How can a nanobody grip a patch where greasy side chains lie beside exposed backbone and acidic groups? Nonpolar surface favors close packing, while polar groups need partners to replace the water they lose. The target here is replication factor A protein 3 from Glomeraceae.

Target sequence: MNNKTEPSSPRINFSLLSKYRGQTVRCIGRVLNTTKTDATLETCDRGQVTVHLEPDTTLMPFSNVEVVGRVTTELGIKVYVTYDINDDFDFDFYNSLVKLSQNYPNLFS

Starting nanobody: DVQLQESGGGLVQAGGSLRLSCAASGSLLGYKYTGWWRQAPGKEREFVARIKSDGTAVLADSVKGRFTISIDSAENTLALQMNRLKPEDTAVYYCFARNGKQYWGQGTQVTVSS

A model of the two together, with the target as the first chain:
Amino acid sequence: MNNKTEPSSPRINFSLLSKYRGQTVRCIGRVLNTTKTDATLETCDRGQVTVHLEPDTTLMPFSNVEVVGRVTTELGIKVYVTYDINDDFDFDFYNSLVKLSQNYPNLFS
Amino acid sequence: DVQLQESGGGLVQAGGSLRLSCAASGSLLGYKYTGWWRQAPGKEREFVARIKSDGTAVLADSVKGRFTISIDSAENTLALQMNRLKPEDTAVYYCFARNGKQYWGQGTQVTVSS
């Protein structure tokens, strides 16, 4: 019987979307644009991911956000919750941490 | 919860100017983001501008160079100065305040005649 704490959602970048299809993930990006139901995020590895928003969720264009949600079959993210991220967030450093986490998954949660 | 009330909308000829104000019941500087969105008839709501409490501002490309956003901390008001208005700027303008949760005003109509 596995008694480990429930794993936290993995932190991913654009390149990792296909690996985590169907799973709940954390993704940090810069909001490029929004529509009524969707937004486009620029990820820490400079990819663009479509995120699908709940009706009462509003993302701030040109701000940094973390989304937590399920990777869809089309490699978008169906968002459950968002968190505002500071404007001085170091995307290049974070991308290095995301890559490192793939080699040491038990150290990153 | 903060209560937001816009004012300063109206009818103006193309090339003219308007200044929108947003009064708040609580301190605007307590919110990470404050700003403006607009919605033209039959269109989706469109981002216009936001400003952080430190004065750092971002404007949509469609209004950059023509609009300026500012906070008057002494009066606790948010302002949008709109210059060189075009008919395409016709919309209901909504102010907002956001710090995780987002609050909206009731909107003020801006109509730019050609």

Numbering runs sequentially along each chain, without an antibody scheme. The site includes the target's T58, M60, P61 and F62, along with its acidic D84 and D87. Structures and outcomes are computed rather than measured, with each mutation's effect inferred from a prediction of the complex. Every mutation is in the binder, and each variant is compared with the parent sequence, the best design so far.

Problem. What does R98N do in CDR3?

Solution. The variant ranks lower, and the complex cannot be modelled confidently. R98 forms a salt bridge with target D84 and a hydrogen bond to the backbone of target T58. Short, neutral asparagine probably cannot serve both.

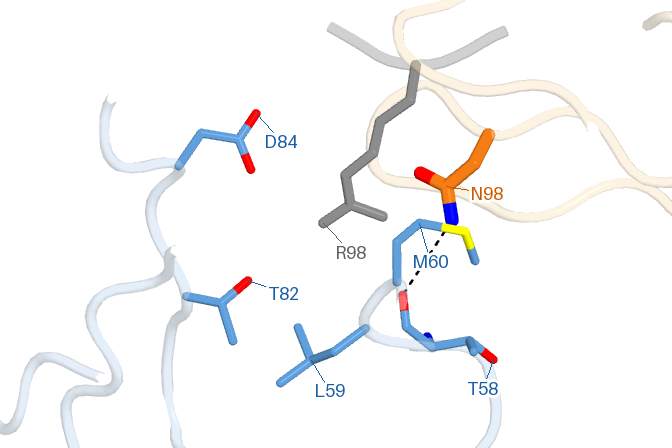
R98N is shown near target T58 and D84, with the old side chain gray, the new one orange and target residues blue. Only one of the repeated predictions is pictured each time, with dashes for its possible hydrogen bonds; some don't hold up in repeat predictions, and the text doesn't count them.

Problem. How do T56S, R98Y and Q102E fare together?

Solution. The calculation disfavors them and gives no reliable pose. Binder T56 has no steady contact, but tyrosine removes the charge facing target D84, and glutamate puts a charge where Q102 rests on target T58. Their effects cannot be separated.

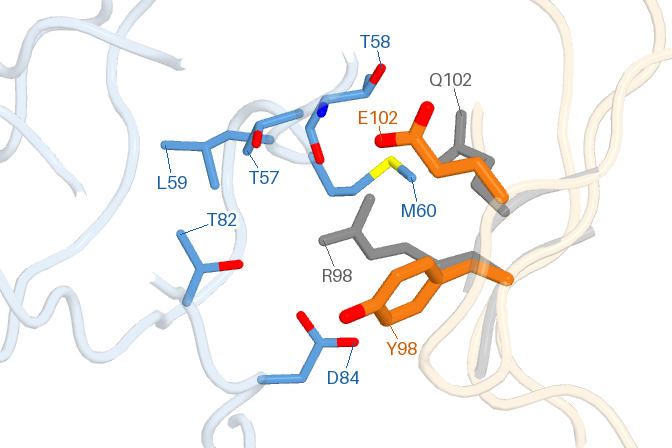
R98Y and Q102E are laid onto the parent's pose near target T58 and D84.

Problem. What follows from R50P in CDR2?

Solution. The predicted effect is negative, and the binding mode becomes uncertain. R50 lies against target M60, hydrogen-bonds to the F62 backbone and pairs with D87. Proline offers no charge or donor and may also distort the binder's backbone.

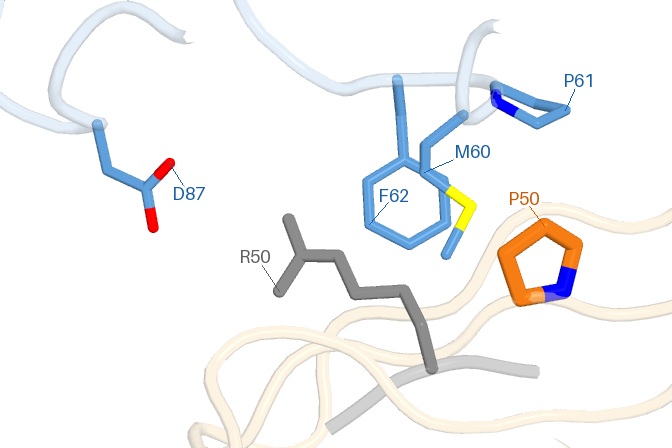
R50P is shown with target M60, F62 and D87.

Problem. How does R98K compare with the parent?

Solution. It is expected to be a weaker binder, with no dependable pose. Lysine keeps the charge but lacks arginine's broad set of donors, which in this parent may be needed to reach both target D84 and the target T58 backbone.

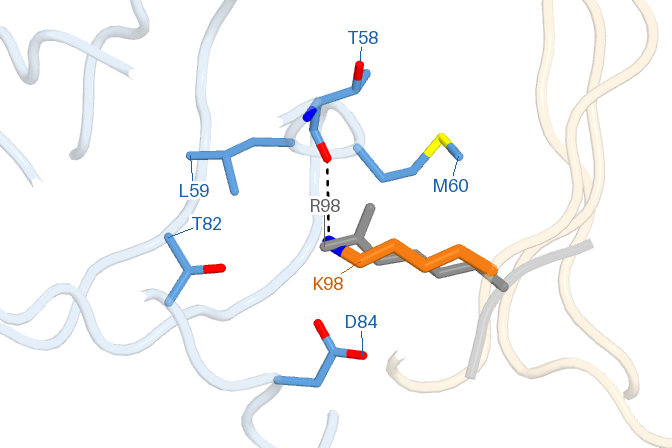
R98K is shown with target T58 and D84.

Problem. What happens with R50I, V58L and F96T?

Solution. The combination ranks lower, without a confident placement. Isoleucine gives up R50's polar bonds, leucine enlarges the side chain on target F62, and threonine removes a ring from target M60. Any of these could contribute.

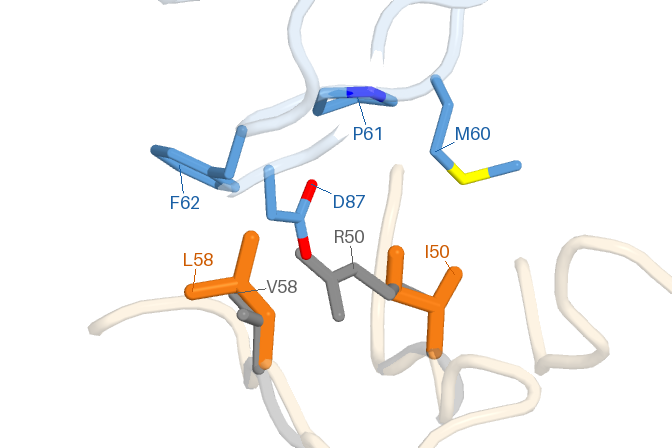
R50I and V58L are laid onto the parent's pose near target M60, F62 and D87.

Problem. What is the effect of R50H, K52M and G100D?

Solution. The result is a predicted loss, with the pose unresolved. R50 and K52 both form salt bridges with target D87, while G100 grazes target D84. Removing two positive charges and adding a negative one plausibly suits this acidic edge poorly.

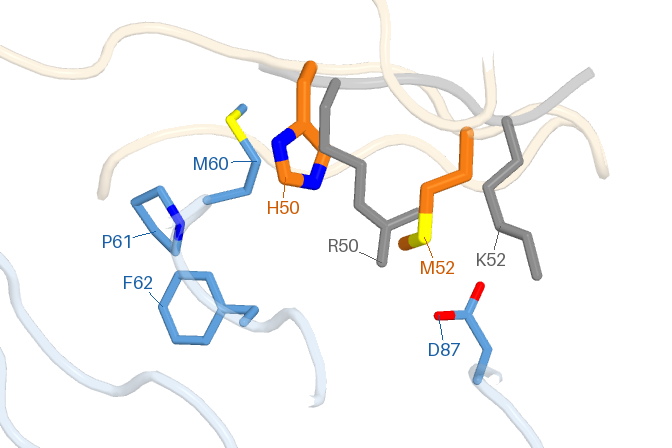
R50H and K52M are shown with target M60, F62 and D87.

Problem. How does the combination Y33N, V58T and R98K rank?

Solution. It ranks far higher and becomes the parent sequence. In CDR1, Y33 contacts target M60 and S63 and hydrogen-bonds to D87; the smaller N33 stays on M60 and bonds to D84 instead. Binder T58 meets target F62, as valine did. K98 keeps the D84 salt bridge but loses the bond to target T58's backbone.

Nearby, binder W37, R50 and F96 gain packing on target M60, S63 and T58, respectively. Binder K32 and R50 lose their bonds to the target backbone, and E44 leaves target T35. The interface seems to resettle, though no single mutation can take the credit. R98K alone is disfavored, so context matters.

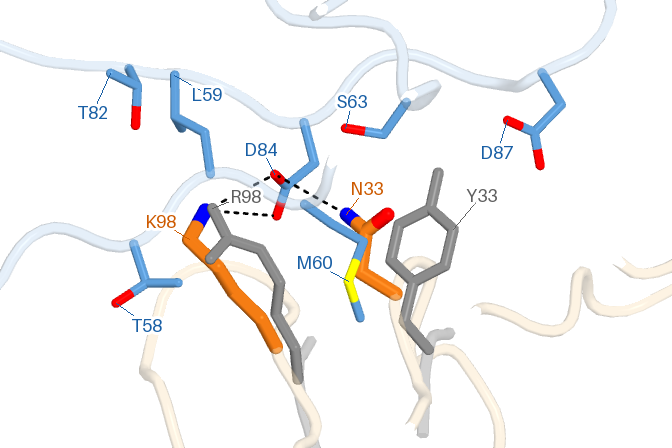
Y33N and R98K are shown with target T58, M60, S63, D84 and D87.

Problem. What does F96N do to this new parent?

Solution. The predicted loss is large, and no convincing pose emerges. F96, in CDR3, covers target T58 and M60. A small polar amide is probably a poor substitute for that broad nonpolar face.

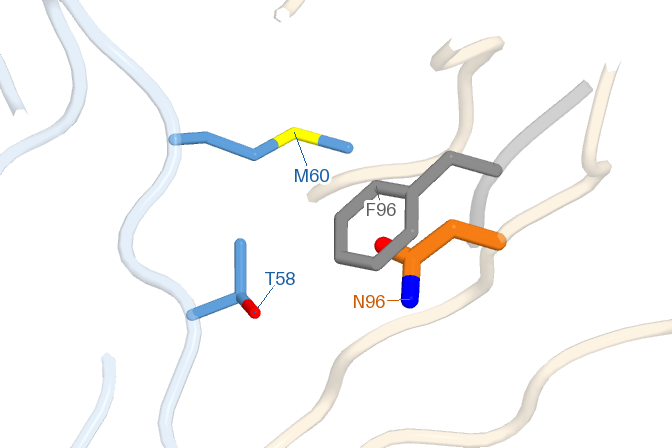
F96N is shown with target T58 and M60.

Problem. How do R50K, T58L and F96Y perform?

Solution. They are strongly disfavored by the calculation, which leaves the pose uncertain. The mutations shorten the side chain paired with target D87, enlarge the one on target F62 and add a hydroxyl to the ring on target M60. Which matters most is unclear.

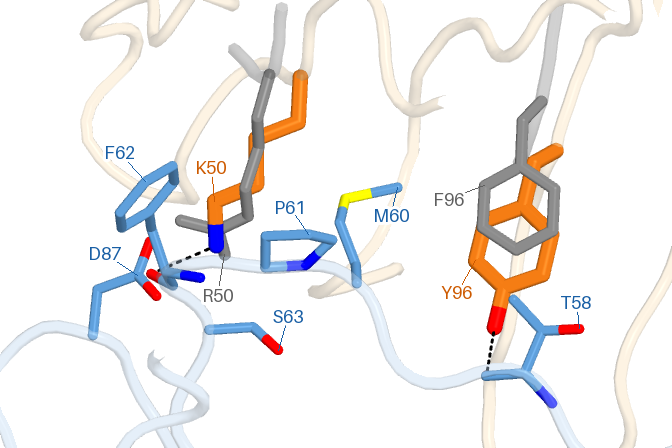
R50K and F96Y are shown with target T58, M60, F62 and D87.

Problem. What comes of K52D in CDR2?

Solution. The variant ranks lower. In this parent, K52 lies against target D87 without a salt bridge. Aspartate brings a negative charge close to that carboxylate, making repulsion a likely cause.

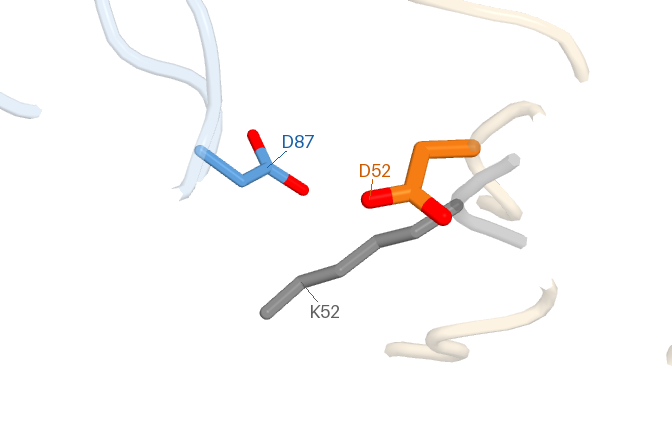
K52D is shown beside target D87.

Problem. What does F96Y do by itself?

Solution. It is expected to be a much weaker binder. Tyrosine keeps the packing on target T58 and M60 and adds a hydrogen bond to that threonine's backbone. Binder K32 gains a bond to target N86, but K32's packing and G100's backbone bond with target D84 both disappear. Accommodating the hydroxyl may shift the binder, although the contacts do not fully explain so large a drop.

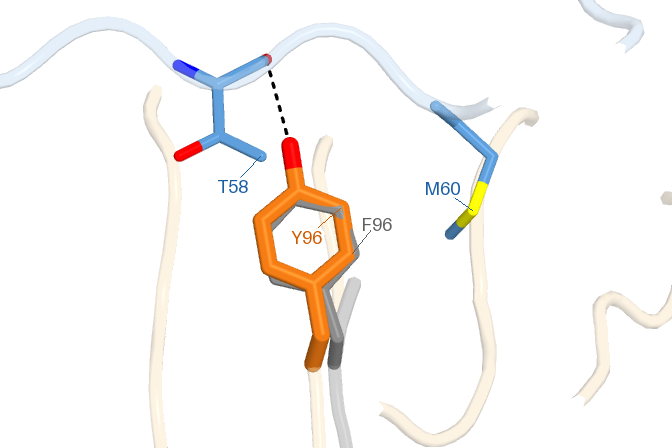
F96Y is shown with target T58 and M60.

Problem. What results from N33G, R50W and G100Q?

Solution. The predicted effect is strongly negative. G33 only brushes target M60, and positions 33 and 100 both lose their hydrogen bonds to target D84. W50 still contacts target M60 and S63 and bonds to the P61 backbone, but the D87 salt bridge passes to binder K52. Binder K32, W37 and F47 also lose some packing, so the cost may be widely shared.

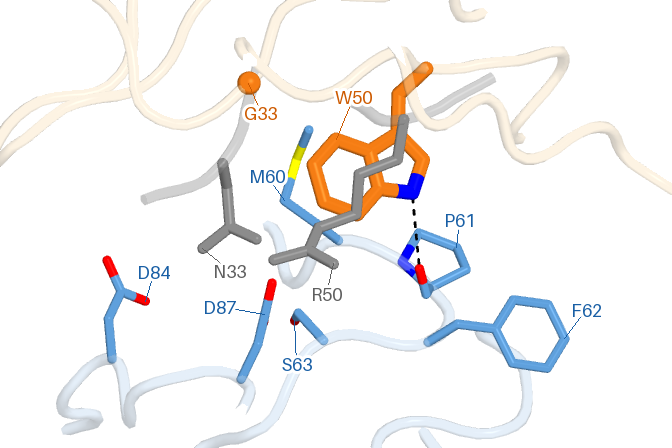
R50W and N33G are shown with target M60, P61, D84 and D87.

Problem. How does G35V in CDR1 fare?

Solution. It ranks far lower, with no trustworthy pose. G35 scarcely reaches target M60. Its lack of a side chain may leave room for the methionine that a branched valine would fill.

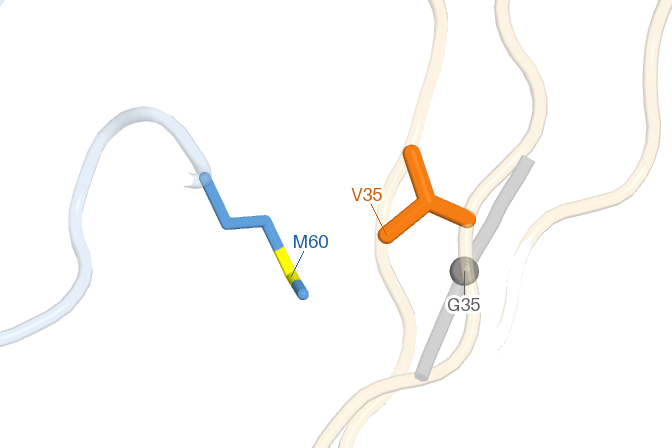
G35V is shown beside target M60.

Problem. What is the effect of K52G?

Solution. This is a predicted gain, and the variant becomes the parent sequence. Glycine gives up nearly all of lysine's contact with target D87. However, binder S53 now hydrogen-bonds to the D87 backbone, and R50 regains its bond to the target F62 backbone. Removing the side chain may let CDR2 settle closer, outweighing the loss of N33's bond to target D84 and the approach of binder D54's negative charge to target D87.

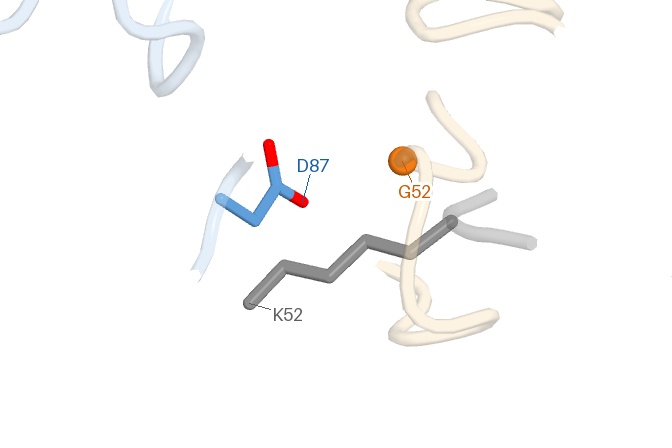
K52G is shown beside target D87.

Problem. What happens with K32I, N99F and Q102K?

Solution. The calculation strongly disfavors the set and finds no secure pose. In the parent, K32 lies along target D84, I85 and N86, and N99 skims D84. Q102 contacts target T57 and T58 and bonds to the backbone of target D56 and T58. Greasier groups by the acid, or loss of the glutamine amide, could be responsible.

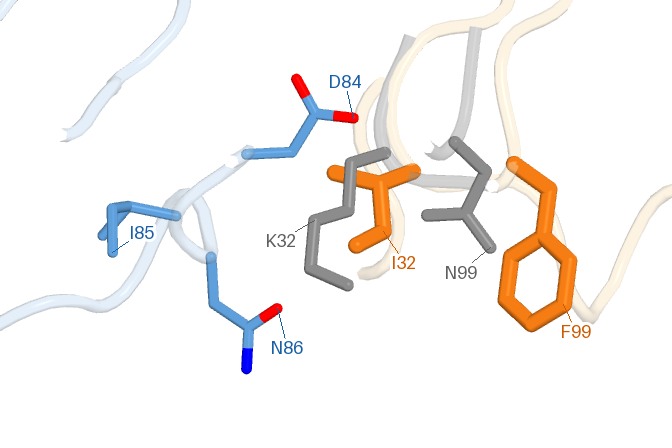
K32I and N99F are shown with target D84, I85 and N86.

Problem. How do R50D, G52S and L59R rank?

Solution. They rank much lower, and the placement is uncertain. Aspartate reverses the charge paired with target D87, a plausible cause. Serine also adds bulk near that acid, and arginine introduces charge where L59 lightly touches target F62.

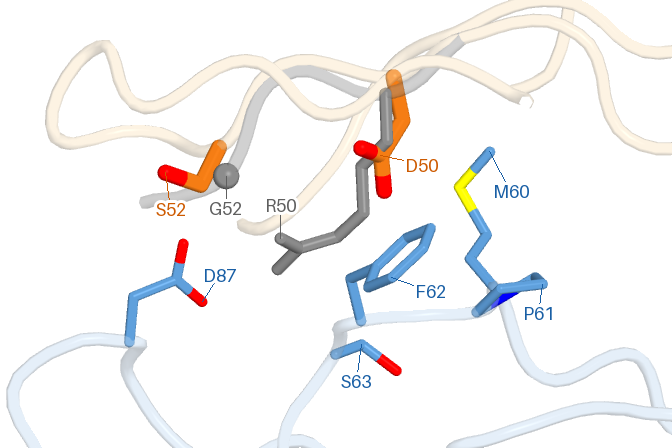
R50D and G52S are laid onto the parent's pose near target M60, F62 and D87.

Problem. What follows from G35A, R50E and N99S?

Solution. A large loss is predicted, without a confident pose. Glutamate would face the like charge of target D87, and alanine may crowd target M60. Serine alters only a faint contact with target D84, but none of these effects is isolated.

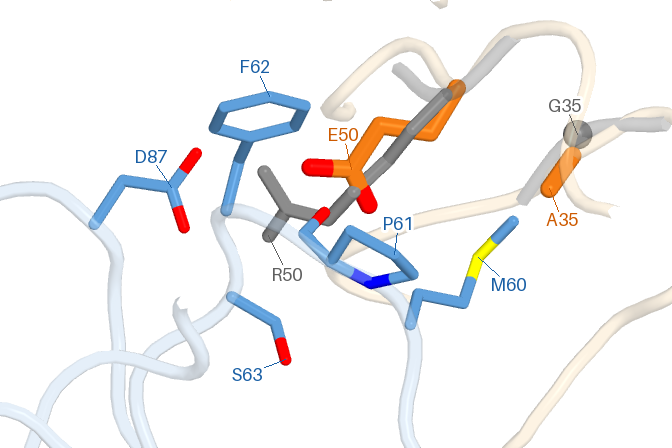
R50E and G35A are laid onto the parent's pose near target M60, F62 and D87.

Problem. What do R50Y, S53T and G100F do?

Solution. The variant is expected to bind far more weakly, and its pose is unreliable. Tyrosine cannot form R50's salt bridge with target D87. Threonine adds a branch where S53 meets target N86 and D87, and phenylalanine adds bulk where G100's backbone bonds to target D84. Lost charge and crowding may both contribute.

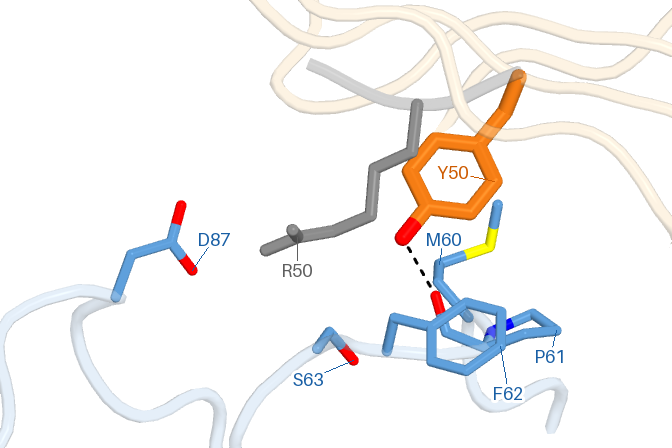
R50Y is shown with target M60, F62 and D87.

Problem. What does D54N do in CDR2?

Solution. The predicted effect is about neutral, so the parent stays. Asparagine keeps the contact with target D87 and removes the like-charge pairing. Binder E44 gains a bond to the target K36 backbone, and K98 gains packing on target D84. The contacts do not explain why these changes bring no clear benefit.

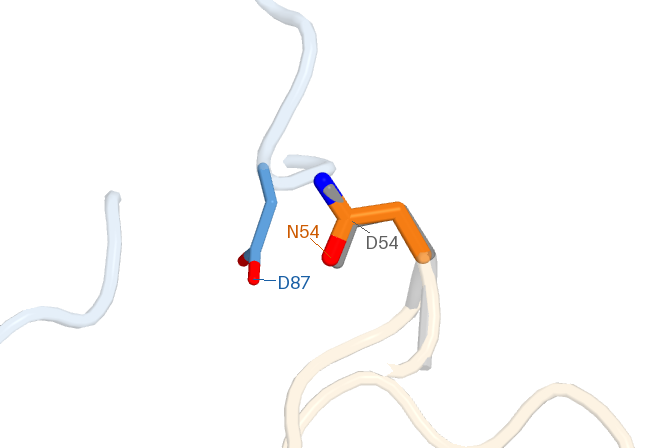
D54N is shown beside target D87.

The best design carries Y33N, K52G, V58T and R98K. It ranks far higher than the start, and its interface is predicted with confidence.

Final nanobody: DVQLQESGGGLVQAGGSLRLSCAASGSLLGYKNTGWWRQAPGKEREFVARIGSDGTATLADSVKGRFTISIDSAENTLALQMNRLKPEDTAVYYCFAKNGKQYWGQGTQVTVSS

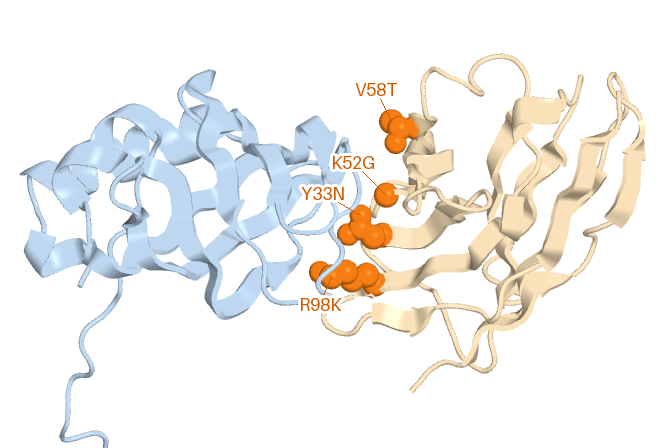
The final complex is shown with the target pale blue, the binder pale orange and the side chains that differ from the start as orange spheres.

The predictions favor nonpolar cover for the target's T58, M60, P61 and F62, supplied largely by framework W37 and F47 and by F96 in CDR3. Position 96 prefers phenylalanine to asparagine or tyrosine, and position 35 prefers glycine to valine. N33 on target M60 and binder T58 on target F62 are supported only as a set with K98.

At the acidic edge, the predictions favor R50 for target D87 and a positive residue at 98 for target D84. Every variant replacing R50 ranks lower, though only proline is tried alone. Glycine at 52 appears to let S53 reach the target backbone, while G100 and Q102 provide further hydrogen bonds in the model. The changes to avoid are an acid at binder position 52, loss of the charge at 50 or 98, and branched bulk at 35. At 54, aspartate and asparagine are predicted to serve about equally.